# Side-chain replacements in a nanobody against glutaredoxin

The target was glutaredoxin from Gammaproteobacteria.

Target sequence: MSNIIIYTTAYCPYCVHAKRLLDSKTIEYTEISVGSDPTKRADMMQKSQRRTVPQIFNGDTHIGDCMELYGFESDGTLDKLLA

Starting nanobody sequence (both chains numbered sequentially): EVQLVESGGGLVQPGGSLRLSCAASGRTDSIIVSAWYRQAPGKGRELVAGIFRYLGIDYADSVKGRFTISRDNAKNTLYLQMNSLRPEDTAVYYCVAFTRPYDDDEYYDYDHYAYWGQGTLVTVSS

Backbone model:
Amino acid sequence: MSNIIIYTTAYCPYCVHAKRLLDSKTIEYTEISVGSDPTKRADMMQKSQRRTVPQIFNGDTHIGDCMELYGFESDGTLDKLLA
Amino acid sequence: EVQLVESGGGLVQPGGSLRLSCAASGRTDSIIVSAWYRQAPGKGRELVAGIFRYLGIDYADSVKGRFTISRDNAKNTLYLQMNSLRPEDTAVYYCVAFTRPYDDDEYYDYDHYAYWGQGTLVTVSS
Repeated sequence: MSNIIIYTTAYCPYCVHAKRLLDSKTIEYTEISVGSDPTKRADMMQKSQRRTVPQIFNGDTHIGDCMELYGFESDGTLDKLLA
Repeated sequence: EVQLVESGGGLVQPGGSLRLSCAASGRTDSIIVSAWYRQAPGKGRELVAGIFRYLGIDYADSVKGRFTISRDNAKNTLYLQMNSLRPEDTAVYYCVAFTRPYDDDEYYDYDHYAYWGQGTLVTVSS
């Protein structure tokens, strides 16, 4: 079973946009808010090597940010990454 | 350094239409997302529609087919055409511009790089 995790902040429009793609595929995911939580923010940055939200993971595998998520959908590879 | 002025809210019967406008001024070249959010009584703010640089247009499922977001770049004005309005659409609607920070290497919180309009009330009631 997949373990989809998305790191977000409040009102982030790219976070909402990414979640809407996941929702359209009926993917269950765990949302981790990193806005005012420096420990969760540092964890995201260490695991992704990125400084922005959203960041999407399947277990320990980093999938990418919002732009990358939509790119994988466009080229037909996203379903495999989410599996 | 982006200023947003909304207009077009009001009272309308179910099934009616309204067009919201949002005039932008200032550093509008820094905007990466132009969006409408709404806040219904007792609820949080919801992204209704957005124009995303490089990703196109997104709508909340609840408004697809009824609402249309558009932008007139010559006038720096964002629009939301709202058709087939329902009582559930009653909310304060906010025009929002999200800007890119100067230094892409820093962590940033979109809440701190967002410019919000004053809000315009839309009431859908018989």

Every structure and every effect on binding reported here came from computation rather than experiment.

## 1. Binder positions 52, 53 and 107

When F52→W + R53→I + Y107→H was tried, predicted binding dropped far below that of the starting design, the first baseline. Binder F52 in CDR2 had rested against target P13, Y14 and H17, while R53 grazed target Y14 and Y107 in CDR3 met target R41. The variant could not be placed reliably, and no single replacement could be blamed.

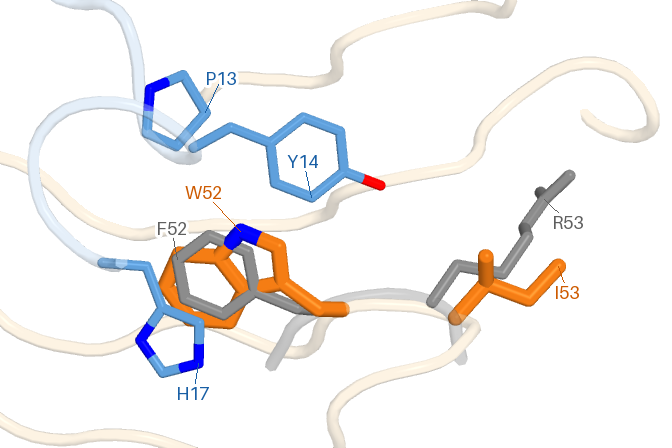
F52→W + R53→I near target P13, Y14 and H17, with old side chains gray, new ones orange and target residues blue. The close-ups each come from a single predicted structure, whose polar contacts are dashed; the text goes by what most predictions agree on, which may be fewer bonds.

## 2. Binder position 107

Predicted affinity improved with Y107→F, which became the baseline. Tyrosine had packed only against target R41, whereas phenylalanine settled among target T9, V34, R41, M44, M45, R51, T52 and V53. Removing the hydroxyl, which is costly to bury without a partner, probably let the ring enter a pocket of methionines, valines and arginine stems.

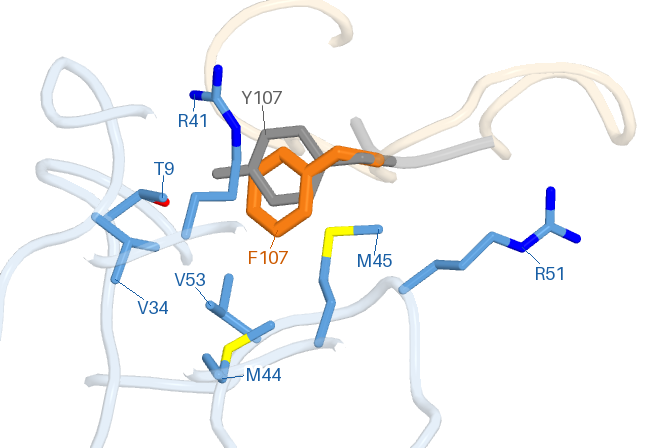
Y107→F among target T9, V34, R41, M44, M45, R51 and V53.

## 3. Binder position 54

Modelled binding after Y54→R was about the same, and the baseline was kept. This CDR2 tyrosine had only brushed target M67. Arginine lay more fully against it, without evident benefit.

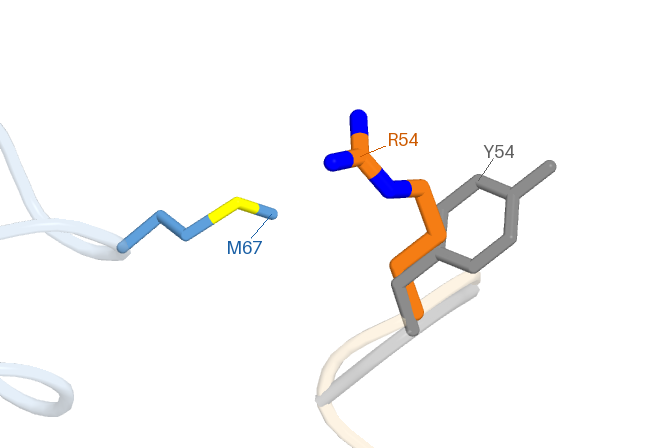
Y54→R beside target M67.

## 4. Binder positions 58, 59 and 108

D58→E + Y59→E + Y108→R greatly reduced computed target engagement relative to the baseline. Binder D58 in CDR2 had formed a hydrogen bond with target H17 and a salt bridge with target R20, which binder Y59 skimmed. Binder Y108 in CDR3 had lain against target R51 and T52. No dependable complex emerged, so a distorted salt bridge and repulsion from target R51 remained only possibilities.

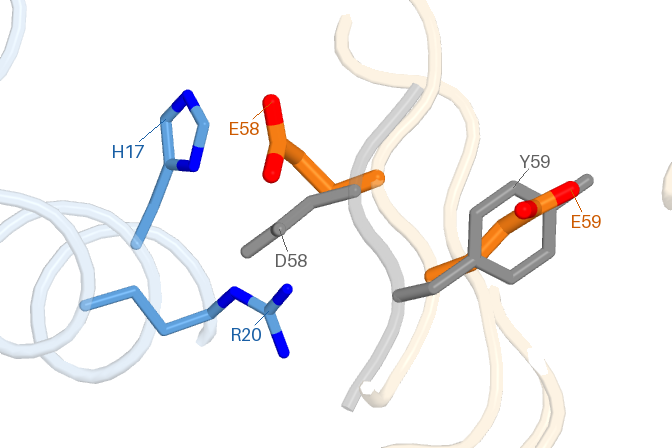
D58→E + Y59→E near target H17 and R20.

## 5. Binder positions 101, 106 and 107

The model indicated impaired binding for P101→D + E106→D + F107→Y. The first two CDR3 positions had little or no target contact before or after. Binder Y107 kept only target T52 from the pocket, and binder D103 and D105 lost backbone hydrogen bonds to target R51. Given variant 2, the restored hydroxyl was a plausible cause, though not isolated here.

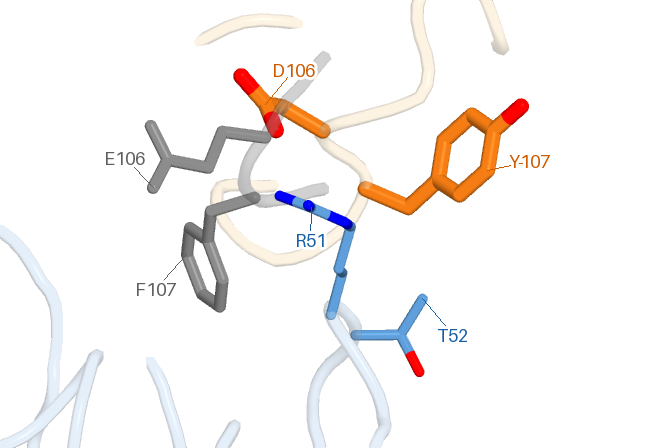
F107→Y + E106→D near target R51 and T52, with the old binder laid onto the new pose.

## 6. Binder positions 52, 108 and 111

With F52→L + Y108→V + D111→E, the binder was predicted to grip the target better, and all three replacements entered the baseline. Binder L52 retained target Y14 and H17, while framework L47 took up contact with target P13. Binder V108 preserved the backbone pairing with target R51. Binder E111 gave up aspartate's hydrogen bonds to target T9 through C12 but still lay against target Y11. The gain could not be assigned to any one replacement.

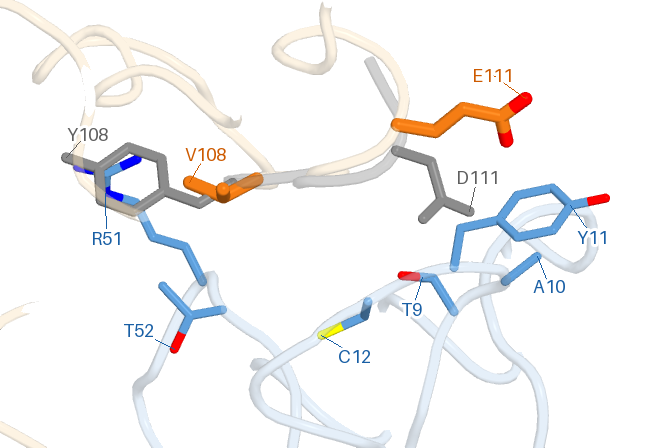
D111→E + Y108→V with target T9, A10, Y11, C12, R51 and T52.

## 7. Binder position 108

When V108→Y was tried alone, modelled binding dropped. The backbone hydrogen bond with target R51 survived, but packing against target R51 and T52 was lost. The compact, β-branched valine apparently fitted this stretch better, and it was retained.

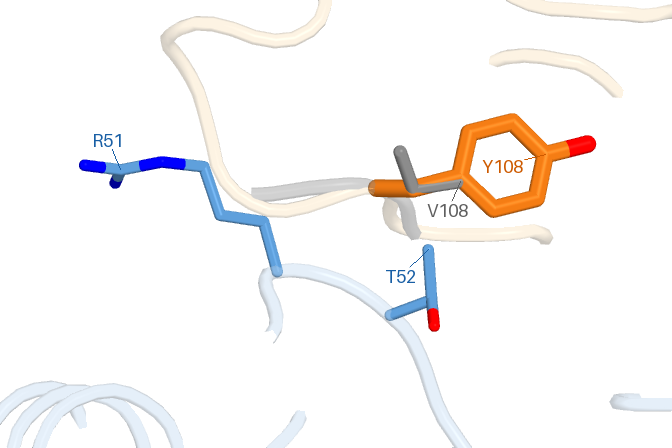
V108→Y beside target R51 and T52.

## 8. Binder position 54

Computed affinity improved with Y54→R, and the replacement was carried forward. Both side chains packed against target M67, so the contacts did not explain the gain. The same replacement had been neutral in variant 3, suggesting that its value depended on the changes adopted since.

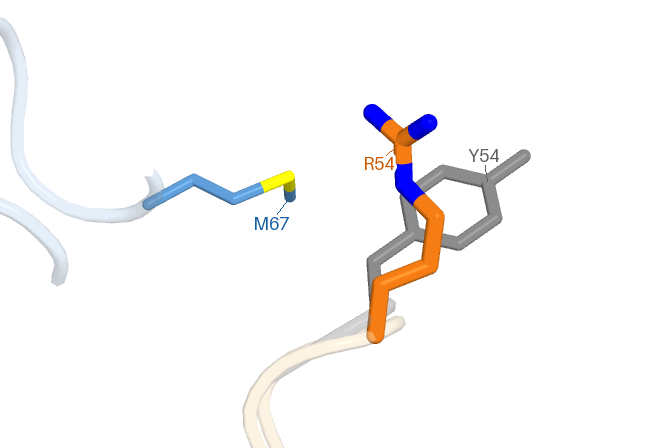
Y54→R next to target M67.

## 9. Binder position 33

Predicted binding after V33→D was far weaker. This CDR1 valine had covered target P13 and Y14. Aspartate gained a hydrogen bond to target Y14 but left the proline, and neighboring binder I32 lost its contact with that tyrosine. The new bond probably could not repay the cost of placing a charge against this largely nonpolar surface.

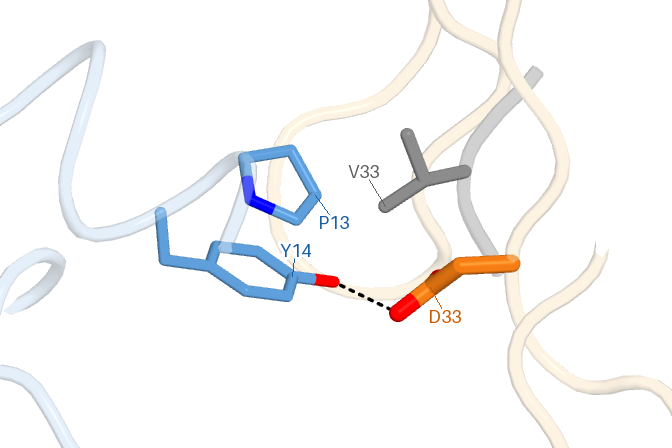
V33→D beside target P13 and Y14.

## 10. Binder positions 105, 107 and 108

D105→S + F107→Y + V108→Y reduced modelled engagement relative to the baseline. Serine maintained the backbone hydrogen bond to target R51. Binder Y107, however, reached only target R41 and M45, and binder Y108 lacked valine's packing against target R51 and T52. Each tyrosine had been unfavorable alone, while the effect of serine remained unresolved.

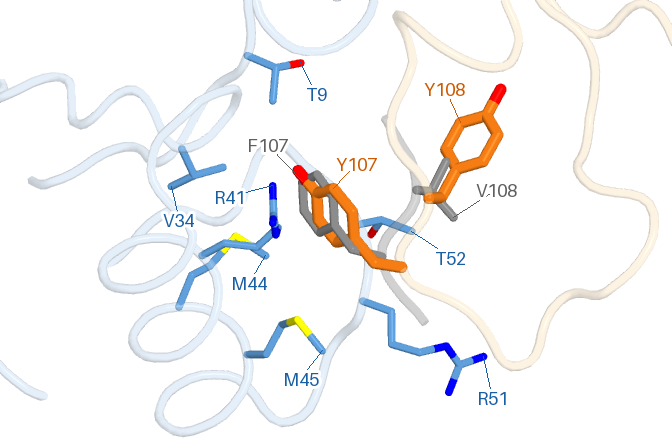
F107→Y + V108→Y with target T9, V34, R41, M44, M45, R51 and T52.

## 11. Binder position 98

The model indicated severely impaired binding for F98→D. The CDR3 phenylalanine had rested on target P13, whereas aspartate made no lasting contact. Binder F107 also slipped away from target T9 and V53. Aromatic faces pack well against proline rings, an interaction that a short carboxylate presumably could not replace.

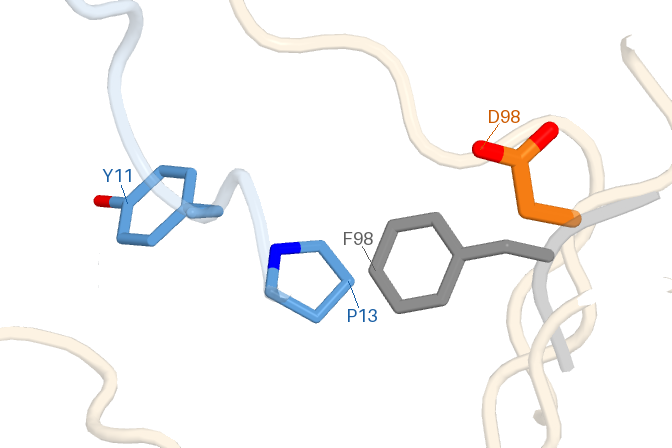
F98→D near target Y11 and P13.

## 12. Binder positions 98, 102 and 110

With F98→L + Y102→H + Y110→I, the predicted grip on the target was far worse. Binder L98 met target Y14 instead of P13, and binder H102 lost a marginal contact with target R51. Binder Y110 had spanned target C12, Y14 and V53, but isoleucine reached only target Y11. Losing either ring at 98 or 110 may have mattered, although their effects were not separated.

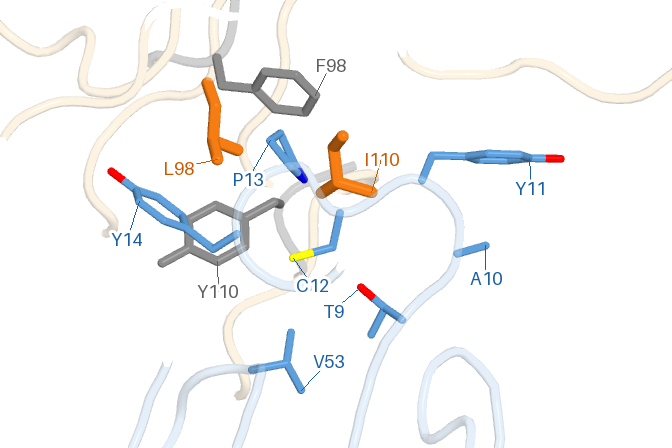
Y110→I + F98→L with target T9 through Y14 and V53.

## 13. Binder position 98

When F98→M was tried, computed binding fell sharply. Methionine still touched target P13 and added target Y11. Elsewhere, binder L47 lost its backbone hydrogen bond to target R20, which gained a salt bridge with binder D61. Nonpolar contact alone thus seemed insufficient, and the flat, rigid ring of phenylalanine was probably what suited this site.

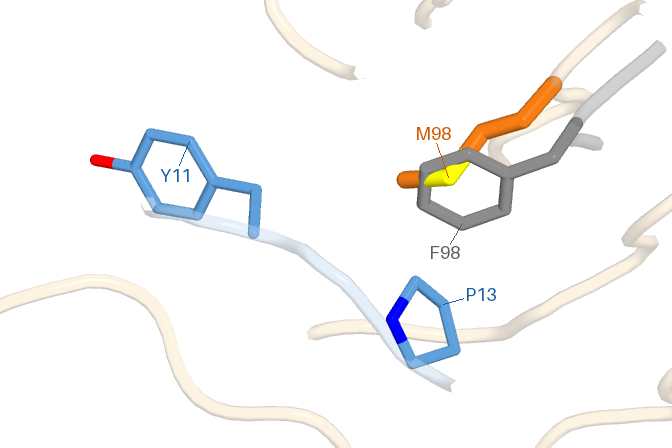
F98→M near target Y11 and P13.

## 14. Binder position 107

Predicted affinity was heavily compromised by F107→D. Phenylalanine had filled the pocket around target V34, M44 and M45, whereas aspartate merely grazed target R41. The backbone pairing between binder V108 and target R51 also disappeared. Despite its flanking arginines, the pocket appeared to favor nonpolar bulk over a complementary charge.

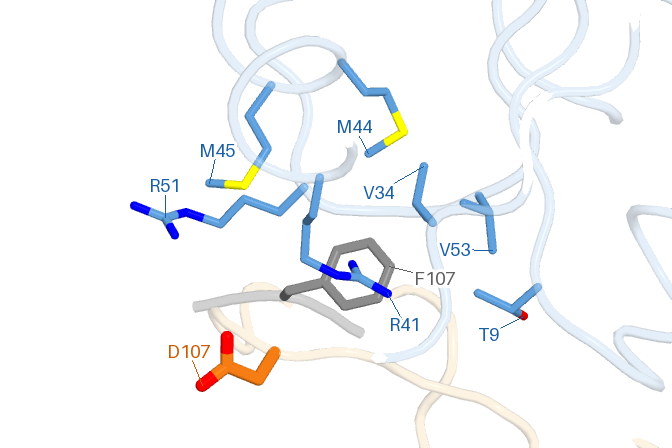
F107→D with target T9, V34, R41, M44, M45, R51 and V53.

## 15. Binder positions 32, 52 and 109

Modelled binding after I32→F + L52→K + D109→I was far weaker. Binder I32 and L52 had both leaned on target Y14, the leucine also reaching target H17, while binder D109 skimmed target T9 and G35. Added bulk or charge near that tyrosine may have been disruptive, but the variant's placement was too uncertain to tell.

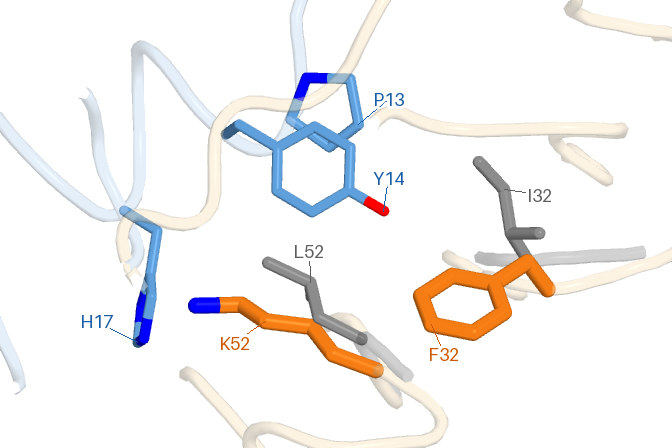
L52→K + I32→F near target P13, Y14 and H17, with the variant laid onto the earlier design's pose.

## 16. Binder positions 52, 107 and 110

For L52→W + F107→Y + Y110→L, the model indicated greatly impaired binding. The original residues had contacted target Y14 and H17, the nonpolar pocket, and target C12, Y14 and V53, respectively. No trustworthy structure was obtained, as in the other variant carrying binder W52, but tryptophan was never tested alone.

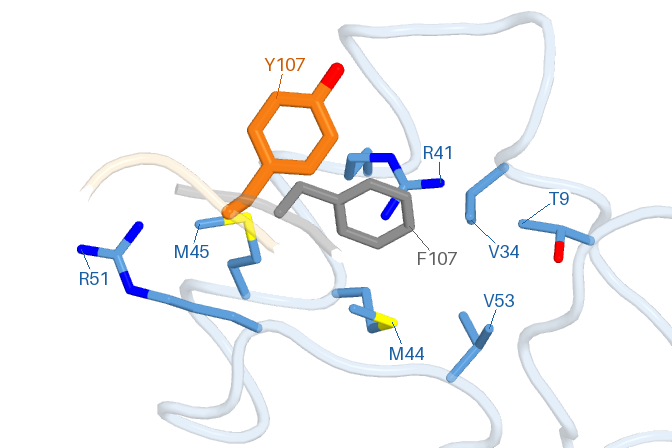
F107→Y with target T9, V34, R41, M44, M45, R51 and V53.

## 17. Binder position 103

With D103→S, the binder was expected to hold the target about equally well, and the baseline was kept. Both side chains only brushed target R51, suggesting that the charge at this peripheral CDR3 position contributed little.

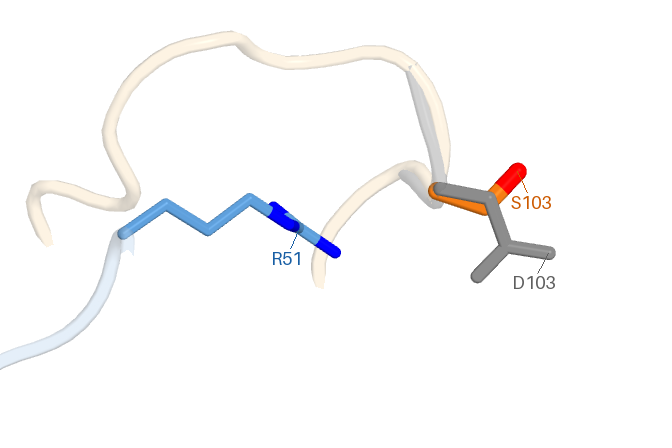
D103→S near target R51.

## 18. Binder position 33

When V33→F was tried, predicted binding dropped steeply. Valine had fitted against target P13 and Y14, whereas phenylalanine yielded no reliable arrangement of the two proteins. Together with variant 9, this suggested a tight space suited to a side chain both small and nonpolar.

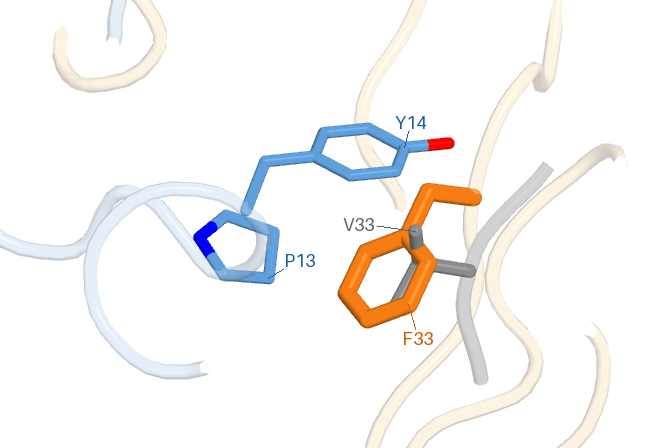
V33→F beside target P13 and Y14.

## 19. Binder position 107

Computed affinity was severely compromised by F107→R. Arginine kept none of phenylalanine's pocket contacts, and binder D105 and V108 lost their backbone hydrogen bonds to target R51. A positive charge was probably both hard to bury and repelled by target R41 and R51.

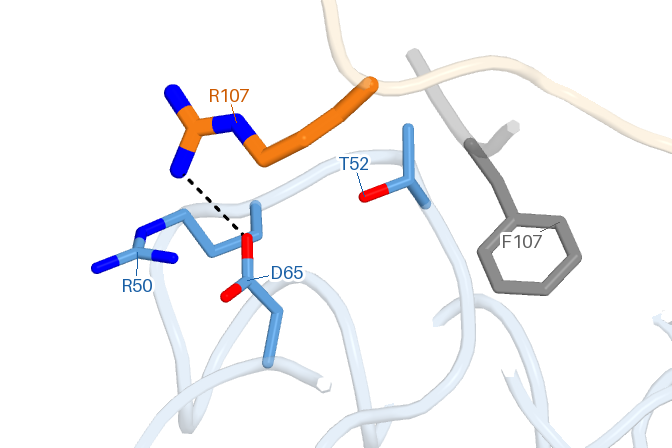
F107→R near target R50, T52 and D65, with the old binder laid onto the new pose.

## Final design and target preferences

The best design was variant 8, which carried F52→L + Y54→R + Y107→F + Y108→V + D111→E. Its predicted binding was far better than that of the starting design, and its interface was modelled with confidence.

Final sequence: EVQLVESGGGLVQPGGSLRLSCAASGRTDSIIVSAWYRQAPGKGRELVAGILRRLGIDYADSVKGRFTISRDNAKNTLYLQMNSLRPEDTAVYYCVAFTRPYDDDEFVDYEHYAYWGQGTLVTVSS

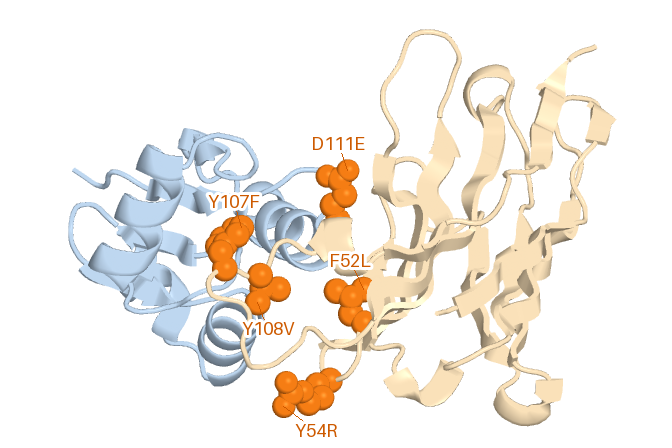
The whole final complex, with the target pale blue, the binder pale orange and side chains that differ from the start as orange spheres.

The predictions favored phenylalanine at binder position 107, seated in the pocket around target V34, M44, M45 and V53. Beside it, valine was preferred to tyrosine at 108, and the backbones of binder D105 and V108 held target R51.

Around target P13 and Y14, the predictions favored a small nonpolar residue at binder position 33 and phenylalanine at 98. Binder I32, L52, L55 and Y110 completed this patch, although none was varied alone. Arginine at binder position 54, against target M67, helped only in the later background.

The favored design also retained the polar contacts of binder D58 with target H17 and R20. Its framework took part as well, with Y37, R45 and W116 surrounding target Y11, and L47 meeting target P13, V16 and R20. The individual importance of these residues was not tested.

The predictions argued against a hydroxyl or either charge at binder position 107, an acid or a large ring at 33, and even a nonpolar substitute such as methionine at 98. At these sites, they favored closely fitting nonpolar side chains over added charges or hydrogen bonds.